Minibinder variants against a phosphate ABC transporter substrate-binding protein

The target is a phosphate ABC transporter substrate-binding protein from Pseudomonadota.

Target sequence: MLAAIALAVHALHFTVASAPIYVVVSAQSPLQSVNQNELVAIYTGRTRAFPDGSAATPLDQKRDGPARAEFYQLLTGMDIARINSYWARLHFTGQVRPPQTAEDDTAMLQRLRNDPSAIGYITRPPQDSSVRVVMHLP

Starting binder sequence: SLTGLETFEEITKEVKKDFRKFIKKLMKKMKEEGALIPEVKETLERIARAGDEDNDEEVQEALAELNIKPEDGKIKLKVEGKEYAFDLEDLRN

Backbone model:
Amino acid sequence: MLAAIALAVHALHFTVASAPIYVVVSAQSPLQSVNQNELVAIYTGRTRAFPDGSAATPLDQKRDGPARAEFYQLLTGMDIARINSYWARLHFTGQVRPPQTAEDDTAMLQRLRNDPSAIGYITRPPQDSSVRVVMHLP
Amino acid sequence: SLTGLETFEEITKEVKKDFRKFIKKLMKKMKEEGALIPEVKETLERIARAGDEDNDEEVQEALAELNIKPEDGKIKLKVEGKEYAFDLEDLRN
């Protein structure tokens, strides 16, 4: 009985895995895929374009939510405090504006559907073909 | 290819250097206007340190203390009841 309980606790520990973050664009976007380095360049404001030269408009999940923290941790290896400080410096100097935010997956999908320049991320697979997954993290 | 961590570290070093230069230039321009009183100087130095330490919350608190708002291509602030405005483009160069 005690050994079975201990084994069950260990199994629960090992079977709890985080779901991927899904990087998405509008189905109207010509972008089919993106790699991690290209995504870093977009989400740090180093570029304003997708690899094909078309305009790229990054969208974030809400600032204090777990999805945004997980996205940047997976994308950059950095905790959210460092990401917030990065954007605070750029915003204070007026160089680059931080990405606009969406409240949750539903709001993110609403923002993406009719804007082929927008790129965002969600925490569950999309349920329809109005958007396209171009990468997932990890 | 570069990892996200390596790319972000390289970008961050450059941004921190530019941020320090920006604050230093703001302090210089405020001193030229007679606006760099000790309280303001201390707060701007806190902003520079907090930026180097990746302390976003301290940067936001210090901005609120000075009522600093980037607006219309300028940084605006009030010192001893008088309003000052400095061009962001000038501060970045």

All structures and outcomes here are computed by a structure prediction model, and none has been tested experimentally.

Step 1. T12S/G51F/D56P leaves computed binding about level with the starting design. Binder F51 keeps the backbone hydrogen bond to target R89 and adds packing against target A88 and R89. Binder P56 still touches target N84 but gives up the salt bridge to target R63 and the contacts with target S85, while binder S12 stays as loosely engaged as the threonine. Gains and losses may cancel, and the changes are not kept.

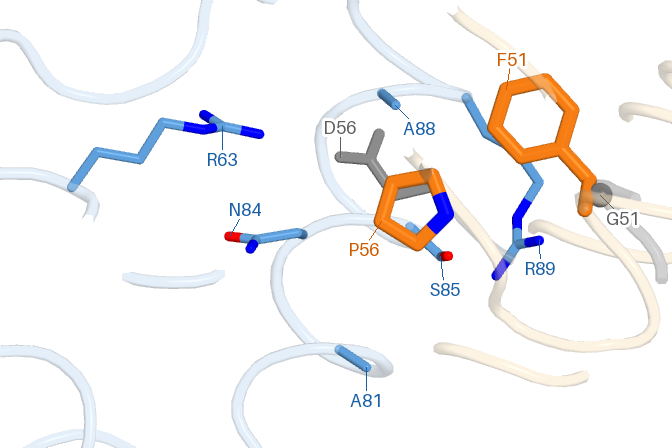
D56P and G51F near target R63, N84, S85, A88 and R89, with old side chains in gray, new ones in orange and target residues in blue. Here and below, any dashes link polar atoms that lie close in one sampled model; the text counts only contacts that most of the models share.

Step 2. With E9M/I23A/L63F, computed binding goes down sharply. The binder can no longer be placed reliably, so only the old contacts offer clues. Methionine cannot form the salt bridge from binder E9 to target R82, and binder I23 and L63 both lie against target F92. Shrinking one and enlarging the other may spoil the fit around that ring.

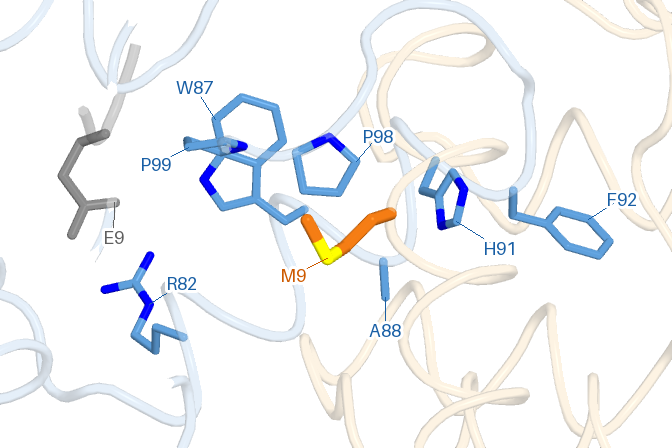
E9M laid onto the earlier design's pose, with target residues including R82 and F92.

Step 3. V15F/D56Y/I68M also sends computed binding far down, leaving no dependable pose. In the starting design, binder V15 sits on helix 1 against target Y86, R89 and L90, where a phenyl ring may be too bulky. The variant also removes the binder charge that pairs with target R63 and alters a loop contact with target F92, so the cause cannot be singled out.

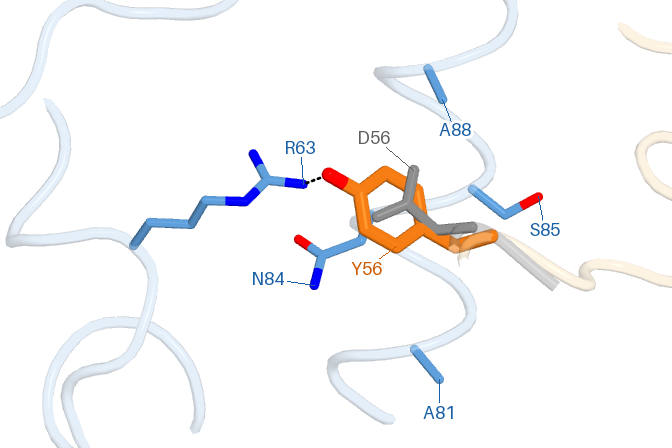
D56Y beside target R63, A81, N84, S85 and A88.

Step 4. Computed binding goes down with E9I/L63F. Binder I9 keeps the contact with target M78 but cannot make the salt bridge to target R82, while binder F63 meets target F92 as the leucine does. Binder N55 also loses its backbone hydrogen bond to target S85. The missing polar contacts may be the cost, though the larger ring could contribute.

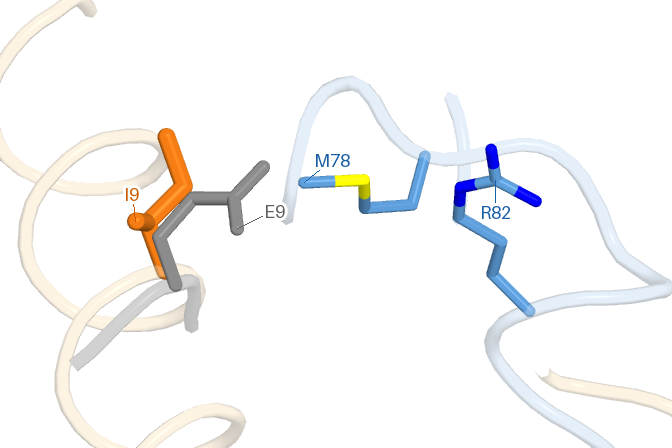
E9I next to target M78 and R82.

Step 5. L2I/F19I takes computed binding down steeply, and the binder's placement becomes uncertain. Binder L2 bonds to target N37 through its backbone, which isoleucine could in principle also do. Binder F19 rests against target R89 and F92, so the loss of its flat aromatic face is the likelier cause.

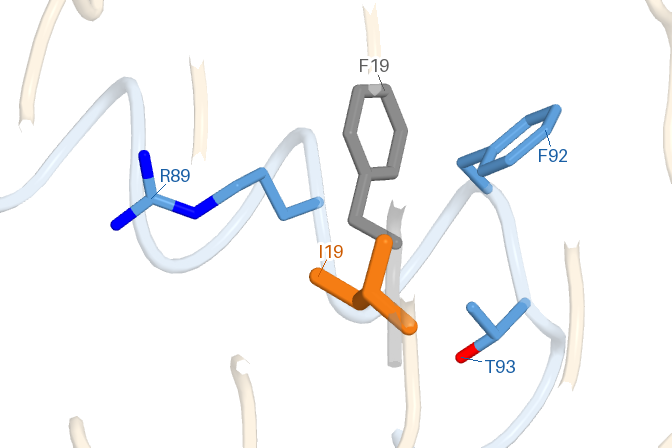
F19I with target R89, F92 and T93.

Step 6. For V15Q/F22P, computed binding falls a long way, and no reliable complex emerges. Glutamine brings a polar amide to the largely hydrophobic contact with target Y86 and L90. Proline removes the binder ring that covers target F92 and T93 and, lacking a backbone NH, may also distort helix 1.

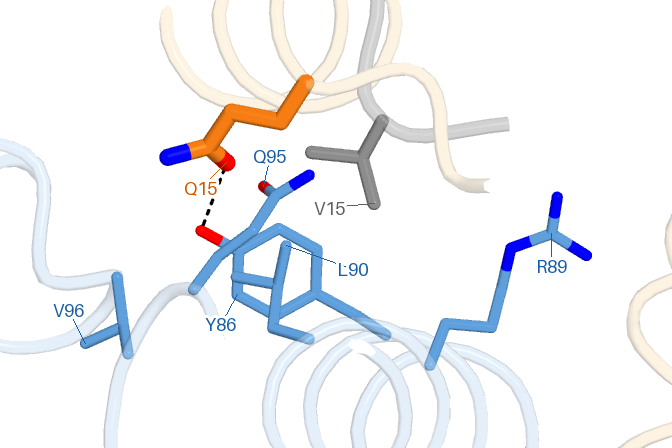
V15Q among target Y86, R89, L90, Q95 and V96.

Step 7. F8Y/V15L/F19W brings a large drop in computed binding, with no trustworthy pose. Each change is chemically conservative, but each enlarges a side chain on the contact face of helix 1. Binder F8 is already surrounded by target T44, T76, M78, I83 and Y86, which suggests too little room for all this extra bulk at once.

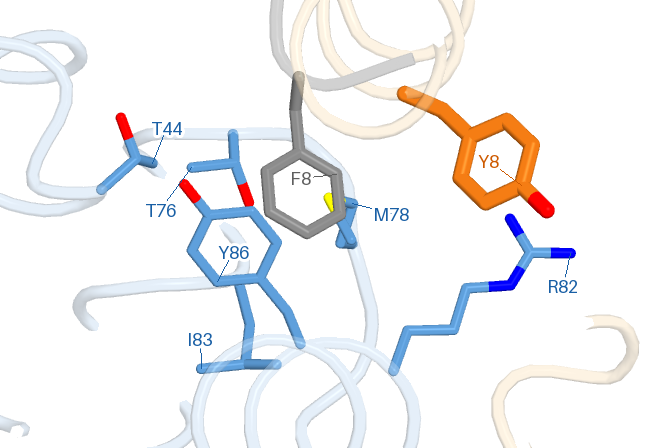
F8Y among target T44, T76, M78, R82, I83 and Y86.

Step 8. Computed binding goes far down with F19H/F22Y/L63A, and the new contacts cannot be read with confidence. All three original binder residues touch target F92. Making two rings more polar and cutting back the leucine probably weakens the hydrophobic pocket that receives it.

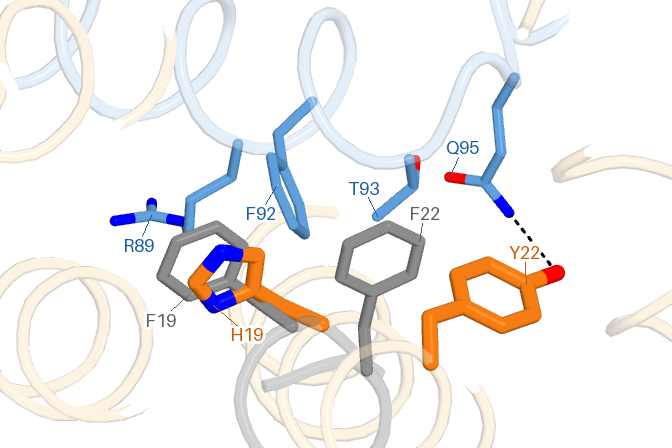
F19H and F22Y near target R89, F92, T93 and Q95.

Step 9. E9Q/G51Y drives computed binding sharply down and leaves the pose unresolved. Glutamine removes the binder charge facing target R82, and tyrosine adds a large ring where helix 2 bonds to target R89 through its backbone. Phenylalanine is tolerated at binder position 51 in step 1, so bulk alone is an incomplete explanation.

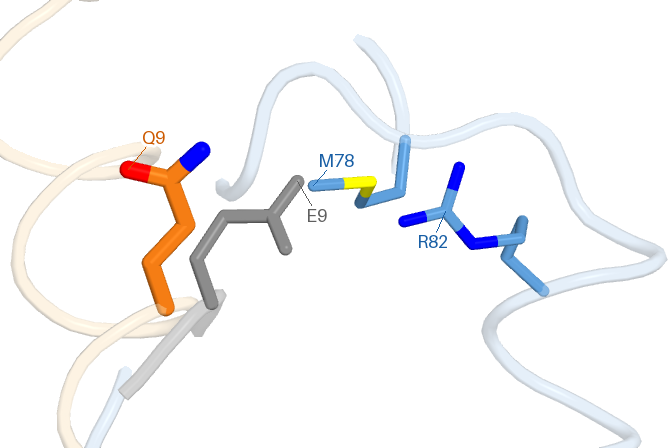
E9Q beside target M78 and R82.

Step 10. With G4A/K16P, computed binding goes down. Binder A4 gains packing against target Q36 and a backbone hydrogen bond to target N37, and P16 removes a positive binder charge near target R82 and R89. However, binder E9, I11 and E14 lose contacts with target M78, Y86 and R46, respectively. A proline within helix 1 may disturb that face enough to outweigh the gains.

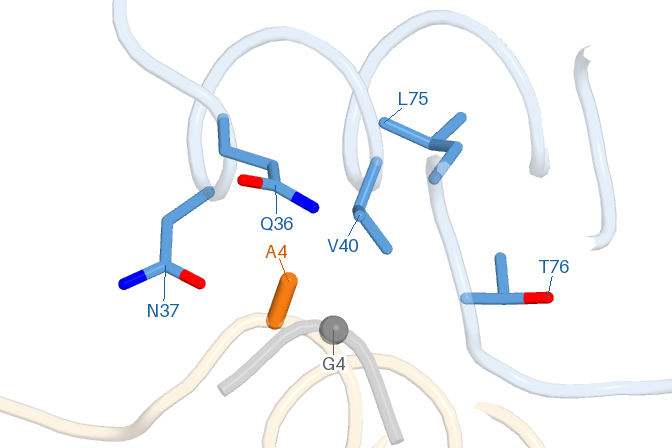
G4A with target Q36, N37, V40, L75 and T76.

Step 11. With I75L, computed binding goes up. This binder residue on strand 2 touches target F92 both before and after, while binder D54 and N55 lose backbone hydrogen bonds to target S85. The contacts do not explain the gain, although leucine's different branching may fit the pocket better. I75L is carried forward in the best design so far.

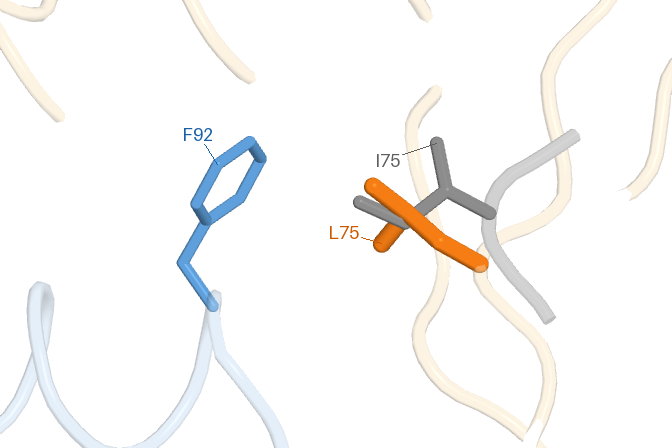
I75L next to target F92.

Step 12. P70Y makes little difference to computed binding relative to the I75L design. Where the proline on strand 1 only grazes the target, binder Y70 lies against target F92 and G94 and hydrogen-bonds to the F92 backbone. Binder I47 gains contact with target F92 as binder L75 loses it, so the pocket may be rearranging without improving. The proline stays.

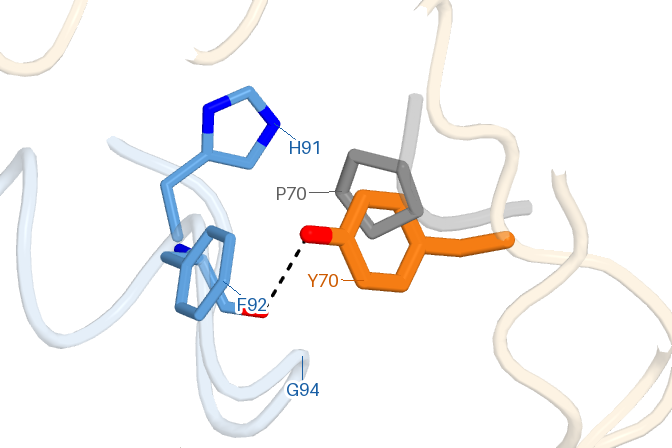
P70Y near target H91, F92 and G94.

Step 13. F19D/G51D/D56H pulls computed binding far down, with no convincing placement of the binder. Aspartate at binder position 19 replaces a ring with a charge beside hydrophobic target F92, probably a costly exchange even with target R89 nearby. Binder position 51 also becomes charged, and position 56 loses the acid that pairs with target R63.

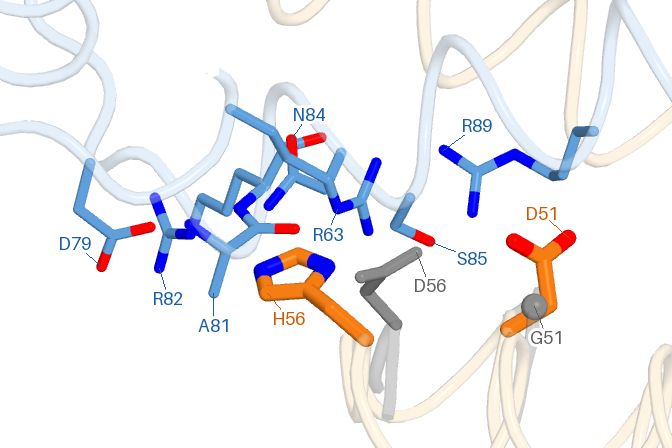
D56H and G51D laid onto the earlier design's pose, near target R63, R82, N84, S85 and R89.

Step 14. Computed binding goes up strongly with T12D/V59F. Both original residues make only marginal contact. Binder D12 now forms salt bridges with target R82 and R89 and rests against target Y86, while binder F59 reaches from helix 3 to target A88 and F92. An acid suits the paired arginines and a ring suits the nonpolar patch, but their shares of the gain cannot be separated. Both join I75L in the best design so far.

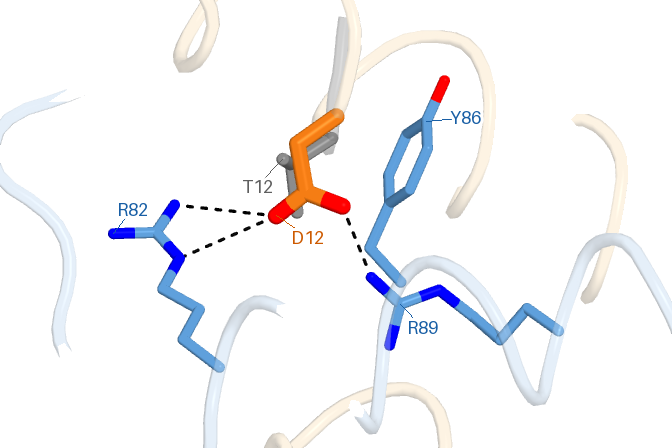
T12D with target R82, Y86 and R89.

Step 15. L2F/F8Q/I47G lowers computed binding. Binder Q8 still touches target T44, T76 and M78 and adds a hydrogen bond to target R46, but loses the ring's contacts with target R82, I83 and Y86. Salt bridges from binder E6 and E14 to target R46 also disappear. Binder positions 2 and 47 have no consistent target contact before or after, though glycine could loosen helix 2.

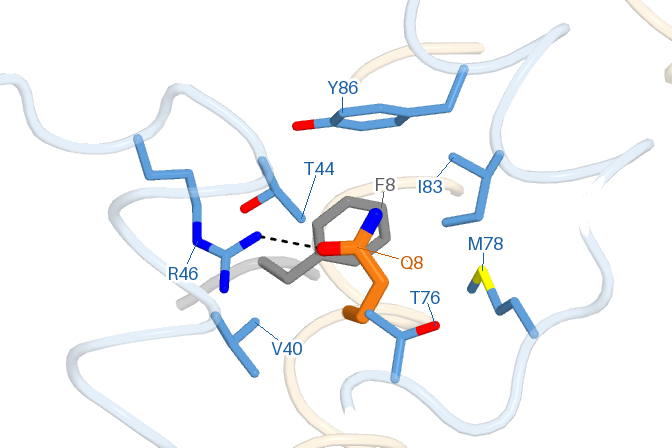
F8Q among target T44, R46, T76, M78, I83 and Y86.

Step 16. Computed binding holds roughly steady with F8V/I11L. Binder V8 reaches only target T76 and M78, while binder L11 keeps the isoleucine's contacts with target T44, R46 and Y86. A smaller hydrophobic residue therefore seems acceptable at binder position 8, at least alongside L11. Neither change is kept.

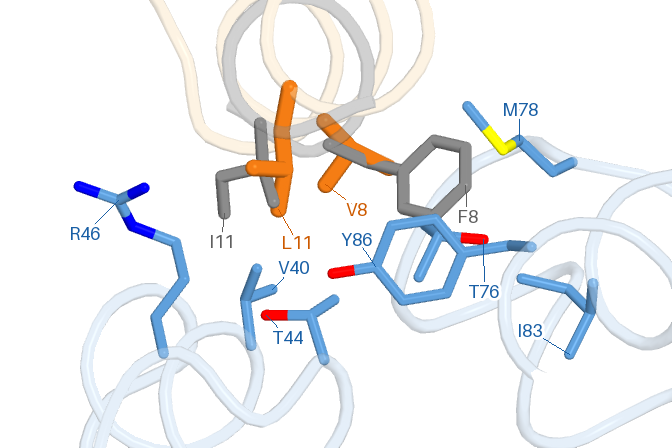
F8V and I11L near target T44, R46, T76, M78, I83 and Y86.

Step 17. V15M/D54E/I68Y moves computed binding down. Binder E54 keeps the salt bridge to target R82 but loses the one to target R89, suggesting that the shorter aspartate fits this pair better. Binder M15 retains the contacts with target Y86 and L90, and binder Y68 adds a hydrogen bond to the backbone of target F92. Elsewhere, some packing against target F92 and T93 is lost, which may also matter.

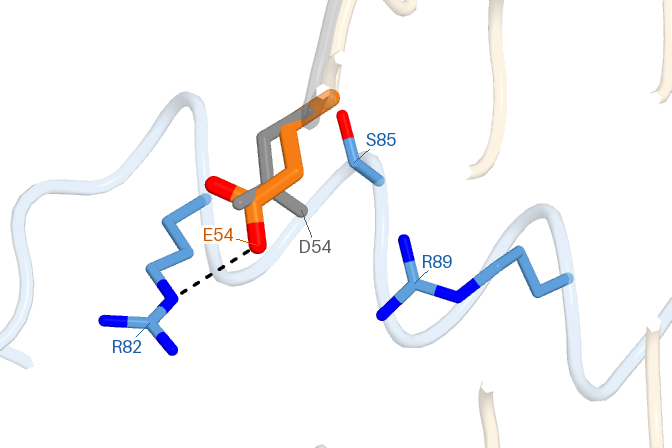
D54E beside target R82, S85 and R89.

Step 18. L5K/D56L/L63K moves computed binding up from the step 14 design. Binder position 5 shifts its contact from target N37 to target M78, and binder L2 and T7 gain hydrogen bonds to N37. Binder L56 stays against target N84 but loses the links to target R63 and S85. Binder K63 still meets target F92, presumably through its aliphatic stem. Better seating of the binder's N-terminus may help, but binder E6 and E9 also lose salt bridges, so the contacts explain the gain only partly. All three changes are kept.

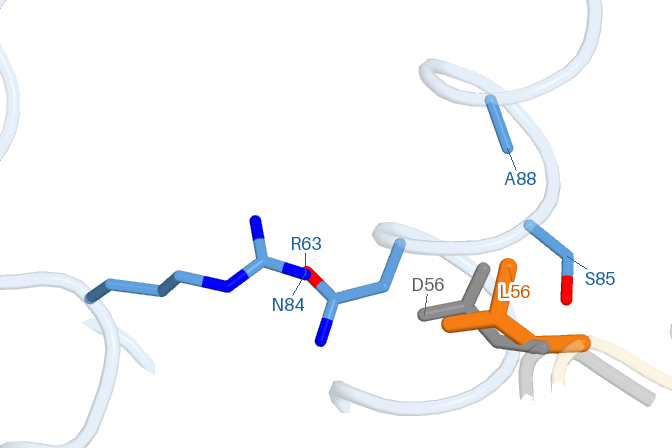
D56L with target R63, N84, S85 and A88.

The best design overall carries L5K/T12D/D56L/V59F/L63K/I75L. Its computed binding is far above that of the start, and its interface is predicted with confidence.

Final binder sequence: SLTGKETFEEIDKEVKKDFRKFIKKLMKKMKEEGALIPEVKETLERIARAGDEDNLEEFQEAKAELNIKPEDGKLKLKVEGKEYAFDLEDLRN

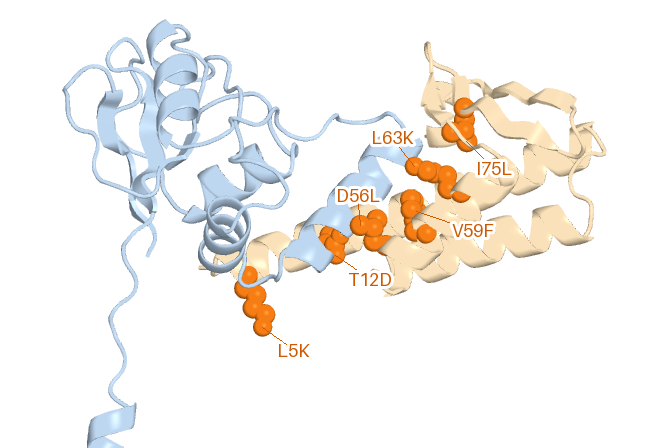
The final complex, with the target in pale blue, the binder in pale orange and side chains that differ from the start as orange spheres.

The predictions favor a largely hydrophobic pocket around target F92, built from binder F19, F22, I23, I47, F59 and I68, with K63 also in contact. Leucine is preferred to isoleucine at binder position 75, although it has no steady target contact in the final complex. Along helix 1, nonpolar binder residues at positions 8, 11 and 15 cover the surface around target M78, Y86 and L90, and position 8 need not be aromatic.

For target R82 and R89, the predictions favor short acidic side chains, with binder D12 and D54 each bridging both arginines. Hydrogen bonds line the edges, from binder L2 and T7 to target N37 and from binder R92 to the backbone of target T93 and G94. The salt bridge to target R63 appears dispensable.

The predictions argue against prolines within helix 1, polar replacements at binder positions 8 and 15, and replacing binder E9, V15, F19 or F22. Every variant that does any of these has lower computed binding, but each carries other changes too, so these cautions rest on combinations and not on isolated tests.